# Nanobody variants against quinol monooxygenase YgiN

The target is quinol monooxygenase YgiN.

Target sequence: MSSPDTVHLGYLVRFEARPEHAEEFGRLLGGAALDLARAEEGTTVWFPLRLGPTTFGVFDAFPDEDARQAHLHGRIRDLLRAEGPRLLAAPVEVLPVDVLGAKLPTGESVTVL

Starting nanobody, numbered sequentially rather than by an antibody scheme: DVQLVESGGGLVQAGGSLRLSCAASGFTFSDYNMYWGRQAPGKGREWVSFIDPEGLMIAYASSVKGRFTISRDNAKNTLYLQMNNLKPEDTALYYCAKGKGIFSLSKVDSWGQGTQVTVSS

Modelled complex:
Amino acid sequence: MSSPDTVHLGYLVRFEARPEHAEEFGRLLGGAALDLARAEEGTTVWFPLRLGPTTFGVFDAFPDEDARQAHLHGRIRDLLRAEGPRLLAAPVEVLPVDVLGAKLPTGESVTVL
Amino acid sequence: DVQLVESGGGLVQAGGSLRLSCAASGFTFSDYNMYWGRQAPGKGREWVSFIDPEGLMIAYASSVKGRFTISRDNAKNTLYLQMNNLKPEDTALYYCAKGKGIFSLSKVDSWGQGTQVTVSS
């Protein structure tokens, strides 16, 4: 439950894309989905990841449970509901986690080429 | 009148398998998140698994991941839990539940009466 220490709540999310749609799914995560994450004030951390040829992930983090719940009911869920059946080979698997700490570069953002 | 009726429990040896079913009525099954929970003797109720209305998003408690598989059949208004490689610590009363929350038992609307799973060593 609540603690006087600052603890970020997060998810580890795994996506298995259909092989014929893997590149499109990667572009979705790094494009439209990332744009939606940037628009969510309560979603303080959102890293879309490629884990293998057809396997993708997201690590995200939130300041509290309310922010985490708002993300789960947000526009990224709507996007996945609309596109997921076509692009994904399996259900999205979500693991709730507690974030124990972080080290980020000096500055506010990380740019990936 | 909402009803959630679990079945498929029983006595099984460690390493065995069981498939639980939950027959749902009295609500629009396809509109709700569905959950499996369990309660071992002398312990509180523990979340086990989650599935969203369309089966797009699933989650498992770490203690069962890789061994249990949740699924649903919206045409039959039925939720399933396939339990493989059962261990004595899986012994519990298993409950079906419905709600609108994601990964939170605090938002469960209704619970079933449960089906007993007993795993002998």

Every structure and binding effect described here is computed, not measured.

## CDR2 and the target's Arg81

Mutant 1 carries E54Y. Binder Glu54, in CDR2, lies against target Arg81 and forms a salt bridge with it. Predicted binding is greatly reduced, and the starting design stays the running best. The calculation finds no reliable placement for the mutant. Tyrosine has no negative charge to offer the arginine, so loss of the ion pair is a likely cause.

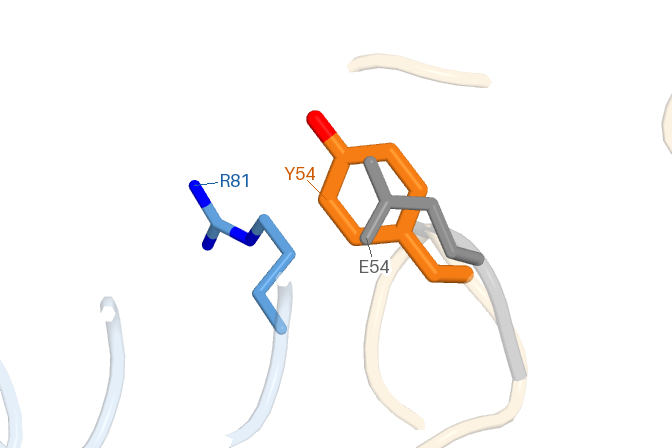
E54Y beside target Arg81, with the old side chain gray, the new one orange and target residues blue. Here and below, any dashes link polar atoms that lie close in one sampled model; a bond that most other predictions lack is treated as absent in the text.

Mutant 2 combines D52N, E54D and G55A. Binder Asp52 has no steady partner, Glu54 pairs with target Arg81, and Gly55 grazes target Pro91. The calculation strongly disfavors the set, and it is dropped. No dependable bound structure emerges. Removing a charge, shortening an acid or restricting a flexible glycine could each disturb the loop.

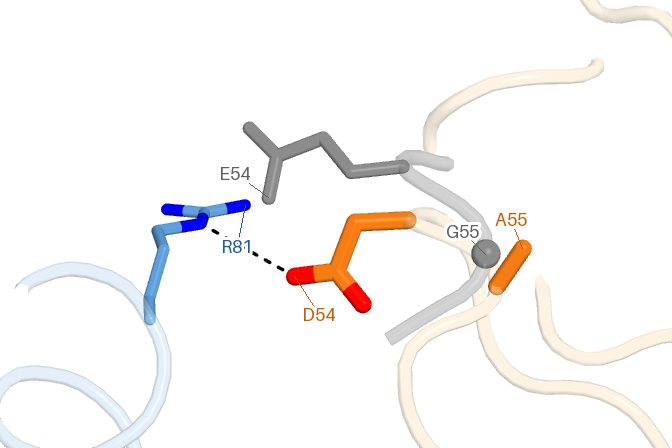
E54D and G55A with target Arg81.

## CDR3 and the target's helical surface

Mutant 3 makes A59L, I102V and F103M. Binder Ala59 only brushes target Val94. In CDR3, Ile102 rests on target Leu72 and makes a backbone hydrogen bond to Gln69, while Phe103 covers target Tyr11, Val94 and Pro96. Computed binding goes down sharply, so the start is kept. The complex is too uncertain to read. All three side chains stay hydrophobic, which suggests a problem of shape.

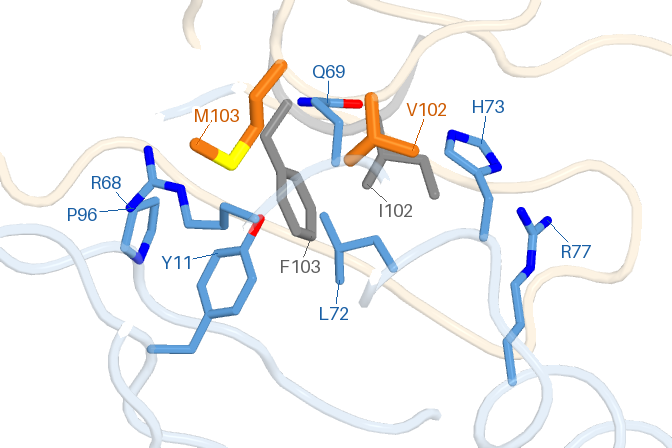
I102V and F103M among target Tyr11, Gln69, Leu72, His73 and Pro96.

Mutant 4 pairs K100H with I102W. Binder Lys100 skims target His73, and Ile102 meets target Gln69 and Leu72. This mutant is predicted to bind better and becomes the running best. His100 has no lasting contact. Trp102 gives up the hydrogen bond but spreads over target Leu72, His73 and Arg77. The broad indole plausibly buries more helical surface, though this comparison cannot separate the two substitutions.

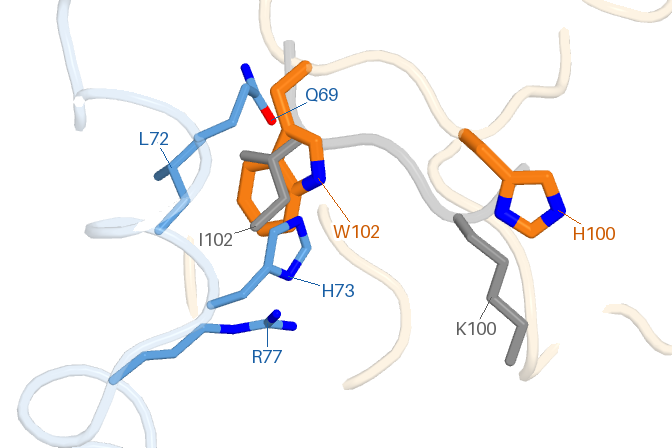
I102W and K100H with target Gln69, Leu72, His73 and Arg77.

## CDR2 along the target's strand

Mutant 5 introduces G55D, I58V and A59G. Binder Ile58 sits against target Pro91 and Glu93, and its backbone hydrogen-bonds to those of Val92 and Val94. Binder Gly55 and Ala59 lightly touch target Pro91 and Val94, respectively. The combination is expected to reduce affinity and is set aside. The substituted positions keep their contacts, but binder Met57 leaves target Arg77 and binder Phe103 leaves target Leu72. Altered backbone preferences may loosen the surrounding fit.

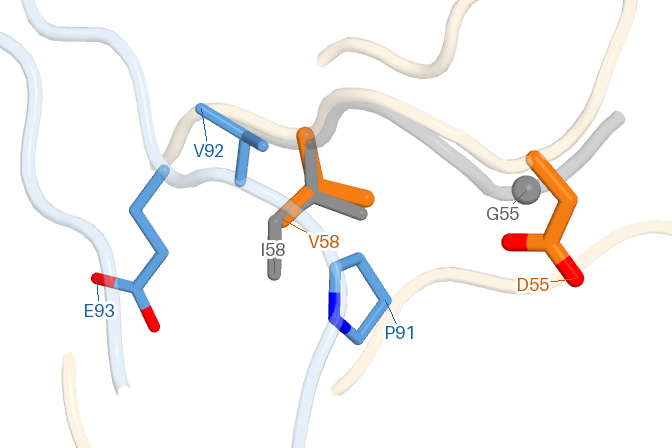
I58V and G55D beside target Pro91, Val92 and Glu93.

Mutant 6 carries E54D, L56Q and I58L. In the running best, Glu54 pairs with target Arg77 and Arg81, Leu56 leans on target Leu80 and Arg81, and Ile58 spans target Pro91 and Glu93. Predicted binding is reduced, and mutant 4 stands. Asp54 reaches only Arg81, Gln56 moves to target Pro85, and Leu58 loses Glu93. The backbone hydrogen bonds survive, so poorer side-chain fit may outweigh new packing by binder Trp47 and Ala59.

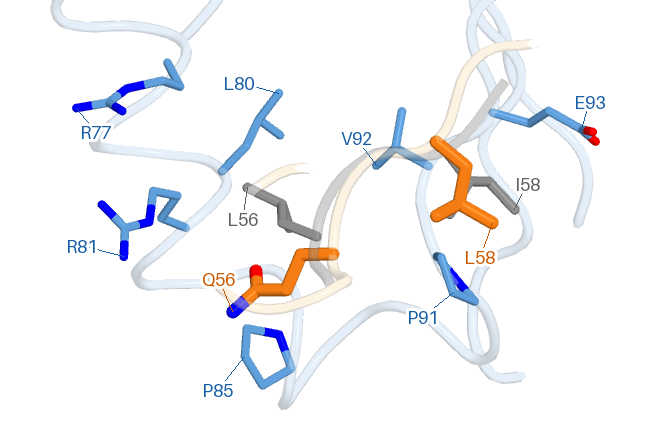
L56Q and I58L with target Leu80, Arg81, Pro85, Pro91 and Glu93.

## The helix and strand on either side of the site

Mutant 7 is the single reversion W102I, removing the indole from target Leu72, His73 and Arg77. The calculation disfavors it, so Trp102 stays. Isoleucine still meets Leu72 and His73 but falls short of Arg77. Because His100 is retained, the result supports a contribution from tryptophan in this background, probably through its longer reach.

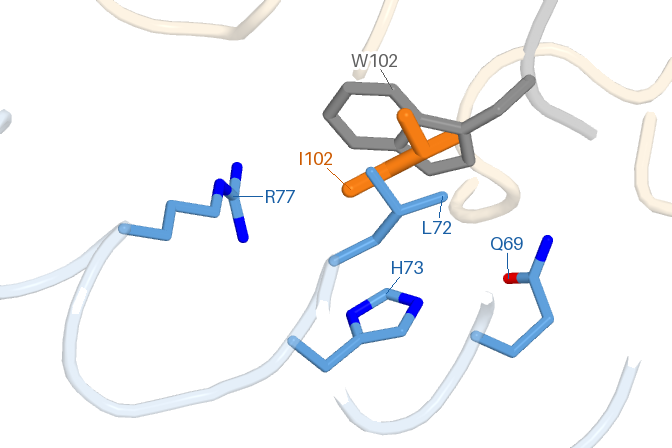
W102I facing target Gln69, Leu72, His73 and Arg77.

Mutant 8 combines E54D, I58V and A59Y. Binder Glu54 bridges target Arg77 and Arg81, Ile58 lies along the target strand, and Ala59 just reaches target Val94. Predicted binding is essentially unchanged, and the set is not adopted. Val58 preserves the strand contacts, and Tyr59 adds packing on target Leu95 and Pro96. Losses may offset that gain: binder Asp54 and Trp102 both miss Arg77, and binder Lys65 approaches the like charge of target Arg14.

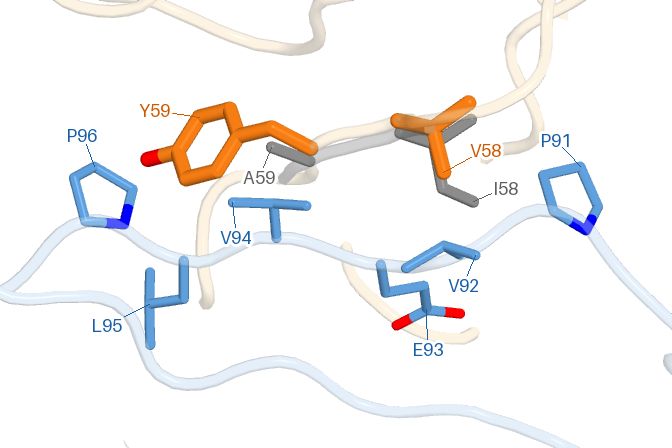
I58V and A59Y along target Pro91 through Pro96.

Mutant 9 makes P53D, at a binder proline in marginal contact with target Arg77. Computed binding goes up, making this the running best. Asp53 forms a salt bridge with Arg77, and neighboring Glu54 settles against target Arg81. An additional carboxylate appears to suit this positively charged patch, although freeing the backbone from proline could also help.

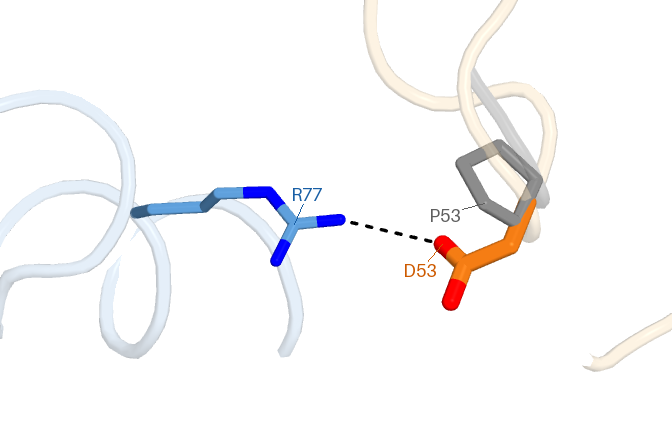
P53D next to target Arg77.

## CDR3 between the target's Tyr11 and Leu72

Mutant 10 carries E54D, W102I and F103L. Binder Glu54 engages target Arg81, Trp102 covers target Leu72, His73 and Arg77, and Phe103 contacts target Tyr11, Leu72, Val94 and Pro96. The calculation shows no clear preference, so mutant 9 remains the running best. The nanobody shifts, letting Ile102 keep tryptophan's partners and hydrogen-bond through its backbone to target Gln69. Leu103 retains only Tyr11 and Val94, while Asp53 joins Asp54 in pairing with Arg81. Gains and losses seem to balance.

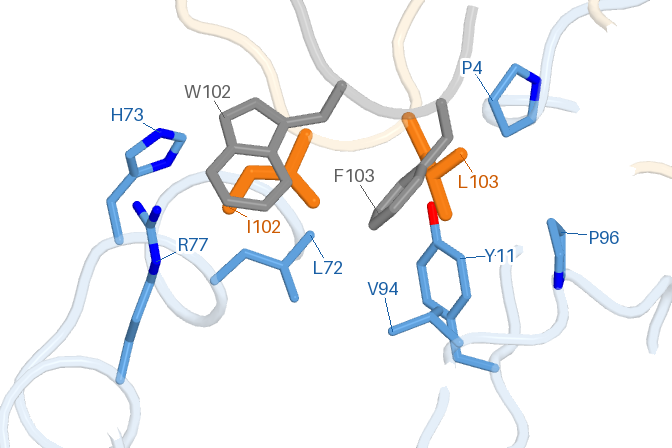
W102I and F103L with target Tyr11, Leu72, His73, Arg77, Val94 and Pro96.

Mutant 11 joins W102I and F103L with S104D. The two binder aromatics start from the same contacts, and Ser104 has no consistent partner. Predicted binding is improved, and all three substitutions enter the running best. Ile102 meets target Gln69, Leu72, His73 and Arg77, Leu103 rests on target Tyr11, and Asp104 grazes Gln69. In CDR2, Asp52 switches from Arg77 to target Arg81, Asp53 also pairs with Arg81, and Leu56 trades target Leu80 for Pro85. The benefit may come from this wider rearrangement, since Asp104's own contact explains little.

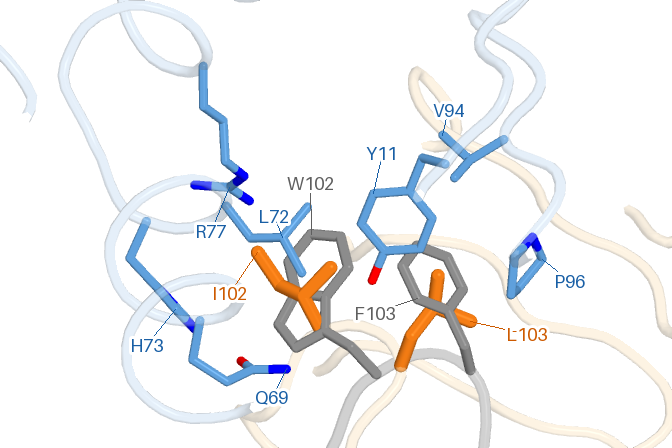
W102I and F103L amid target Tyr11, Gln69, Leu72, His73 and Arg77.

## Side chains over the target's Pro91 to Val94

Mutant 12 tests I58T alone, where the binder's isoleucine lies across target Pro91 and Glu93. It is predicted to bind worse and is not kept. Thr58 holds Pro91 and the backbone hydrogen bonds but no longer packs against Glu93. Threonine is branched like isoleucine yet smaller and more polar, suggesting that nonpolar coverage matters in addition to backbone pairing.

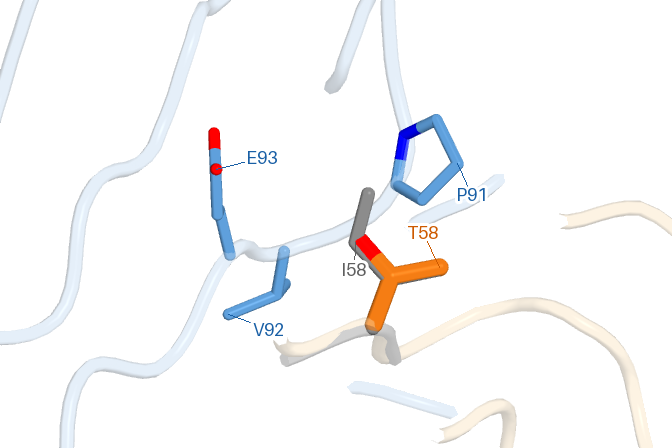
I58T over target Pro91, Val92 and Glu93.

Mutant 13 makes M57L, I58L and L103F. Binder Met57 touches target Val94, Ile58 covers target Pro91 and Glu93, and Leu103 meets target Tyr11. Computed binding drops steeply, leaving mutant 11 in place. Leu57 adds target Val92, and Phe103 adds target Val94 and Pro96. However, Leu58 loses Glu93, binder Ile102 loses target Arg77, and binder Asp52 moves from Arg81 to Arg77. The added packing may come at the expense of overall fit, but the contacts do not explain so large a drop.

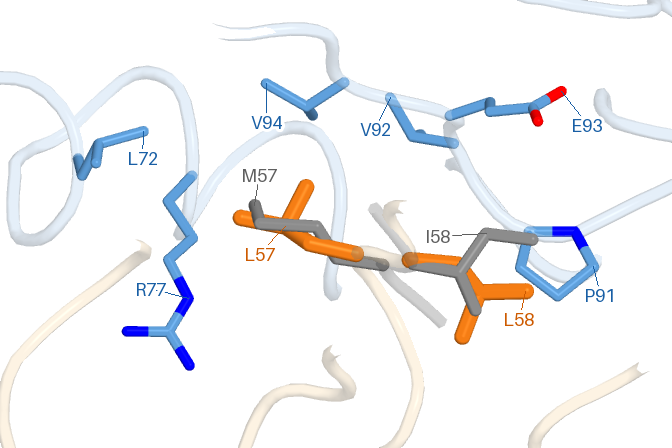
I58L and M57L with target Leu72, Arg77 and Pro91 through Val94.

Mutant 14 combines D52Q, M57V and I58Y. Binder Asp52 forms a salt bridge with target Arg81, while Met57 and Ile58 line the target strand. The set is expected to reduce affinity greatly and is discarded. Its binding geometry cannot be assigned with confidence. Glutamine removes a charge, valine shortens the reach at position 57, and tyrosine may crowd the paired backbones.

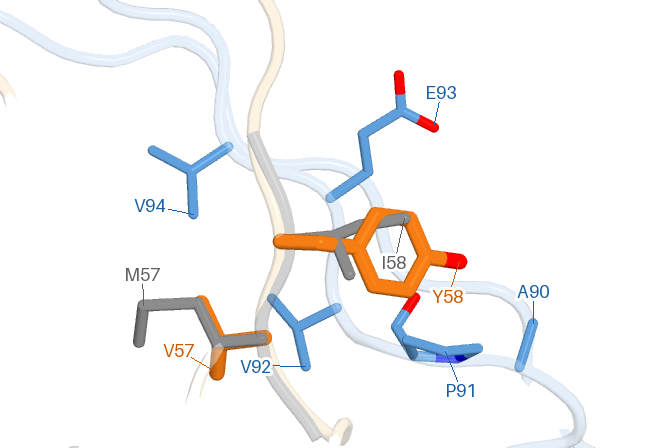
I58Y and M57V laid onto the earlier design's pose, beside target Ala90 through Val94.

Mutant 15 pairs M57E with I58L, replacing the binder side chains on target Val94 and on Pro91 and Glu93. The pair is disfavored by the calculation, and the running best is unaltered. Glu57 exchanges Val94 for a salt bridge with target Arg77, and both Leu58 and binder Tyr60 lose Glu93. The new ion pair apparently fails to repay the lost strand packing.

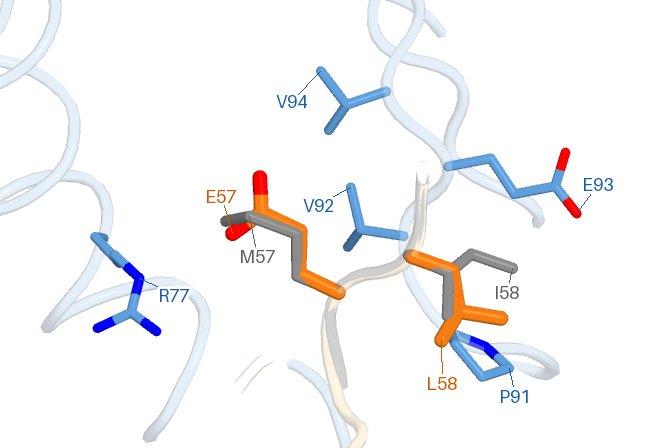
I58L and M57E with target Arg77 and Pro91 through Val94.

## CDR2 around the target's Arg81 and Pro85

Mutant 16 carries L56W. Binder Leu56 nestles against target Arg81 and Pro85, with a backbone hydrogen bond to Val92. Predicted binding is reduced, so leucine stays. Trp56 keeps that bond and contacts target Leu80, Arg81 and Val92, but not Pro85. Binder Tyr60 and Ile102 lose target Glu93 and Arg77, respectively, suggesting that the larger ring displaces other parts of the interface.

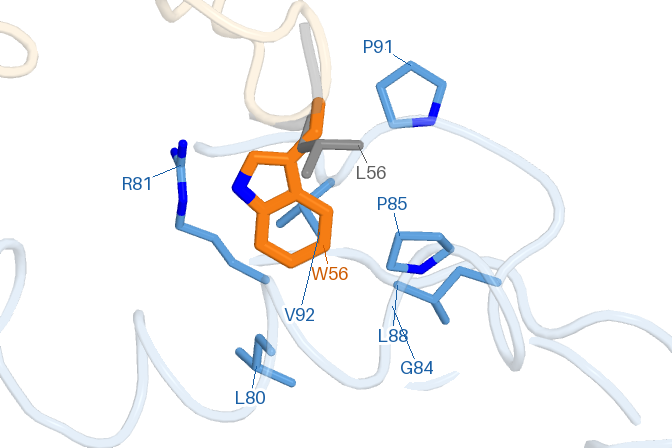
L56W among target Leu80, Arg81, Pro85, Leu88 and Val92.

Mutant 17 introduces E54Y, L56V and A59M. Binder Glu54 pairs with target Arg81, Leu56 touches Arg81 and Pro85, and Ala59 rests on target Val94. This mutant is predicted to bind far worse and is dropped. Val56 keeps leucine's partners, and Met59 reaches target Tyr11 as binder Leu103 loses it. Tyr54 still lies against Arg81, but the salt bridges from positions 52 and 54 are gone. As in mutant 1, lost charge pairing is a plausible contributor.

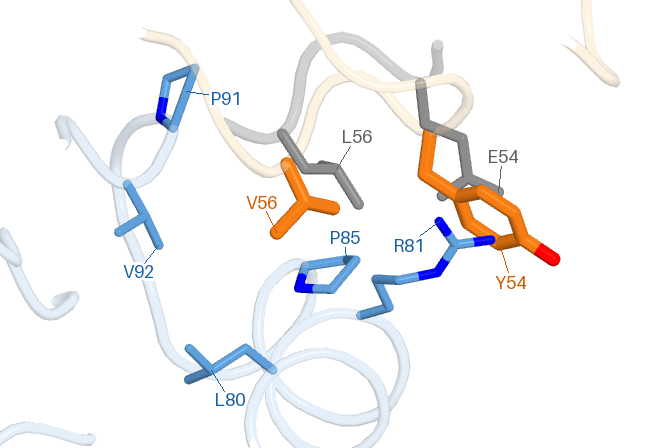
L56V and E54Y with target Leu80, Arg81, Pro85, Pro91 and Val92.

Mutant 18 isolates E54D, shortening the binder acid that both packs and pairs with target Arg81. Computed binding stays about level, and Glu54 is retained. Asp54 keeps the salt bridge without the packing, while binder Asp52 turns to target Arg77. Charge therefore seems more important here than length. This mutant also differs from mutant 10 only by S104D, which indirectly suggests that Asp104 contributes to the predicted gain in mutant 11.

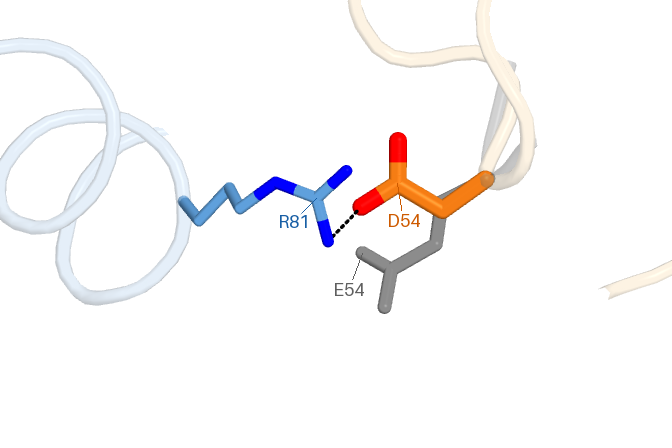
E54D beside target Arg81.

## The whole interface

The overall best is mutant 11, which differs from the start by P53D, K100H, F103L and S104D. It is predicted to bind far better than the starting nanobody, with moderate confidence in the modelled interface.

Final sequence: DVQLVESGGGLVQAGGSLRLSCAASGFTFSDYNMYWGRQAPGKGREWVSFIDDEGLMIAYASSVKGRFTISRDNAKNTLYLQMNNLKPEDTALYYCAKGHGILDLSKVDSWGQGTQVTVSS

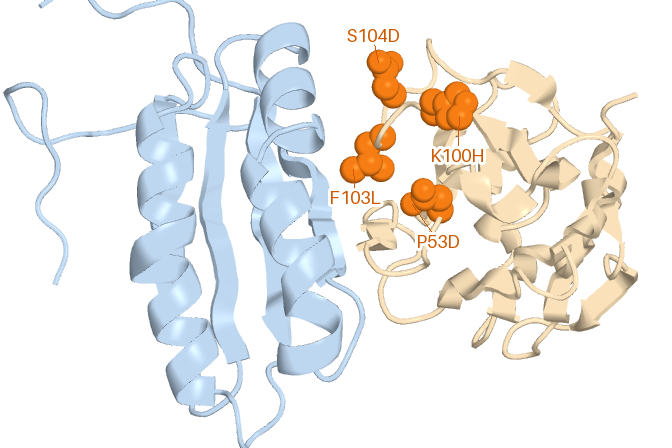
The final complex, with the target pale blue, the binder pale orange and side chains that differ from the start as orange spheres.

The predictions favor an acidic CDR2 facing target Arg77 and Arg81. Binder Asp52, Asp53 and Glu54 all pair with Arg81 in the final model, and aspartate serves about equally well at 54. Next to them, binder Leu56 and Ile58 hydrogen-bond to the target strand's backbone and supply medium-sized hydrophobic side chains, while Met57 and Ala59 cover target Val94. The framework adds Trp47 against target Pro96, and Tyr60 and Lys65 at target Glu93.

In CDR3, the calculation favors a hydrophobic residue at 102 that reaches target Leu72, His73 and Arg77. Tryptophan does this alongside Phe103, and isoleucine does it in the preferred combination with Leu103 and Asp104, where Leu103 rests on target Tyr11.

The predictions argue against tyrosine in place of the acid at 54, tryptophan at 56 and threonine at 58. Leucine at 58 is also suspect, although it appears only with other substitutions. A new contact is generally not favored when it costs existing arginine pairing or strand packing.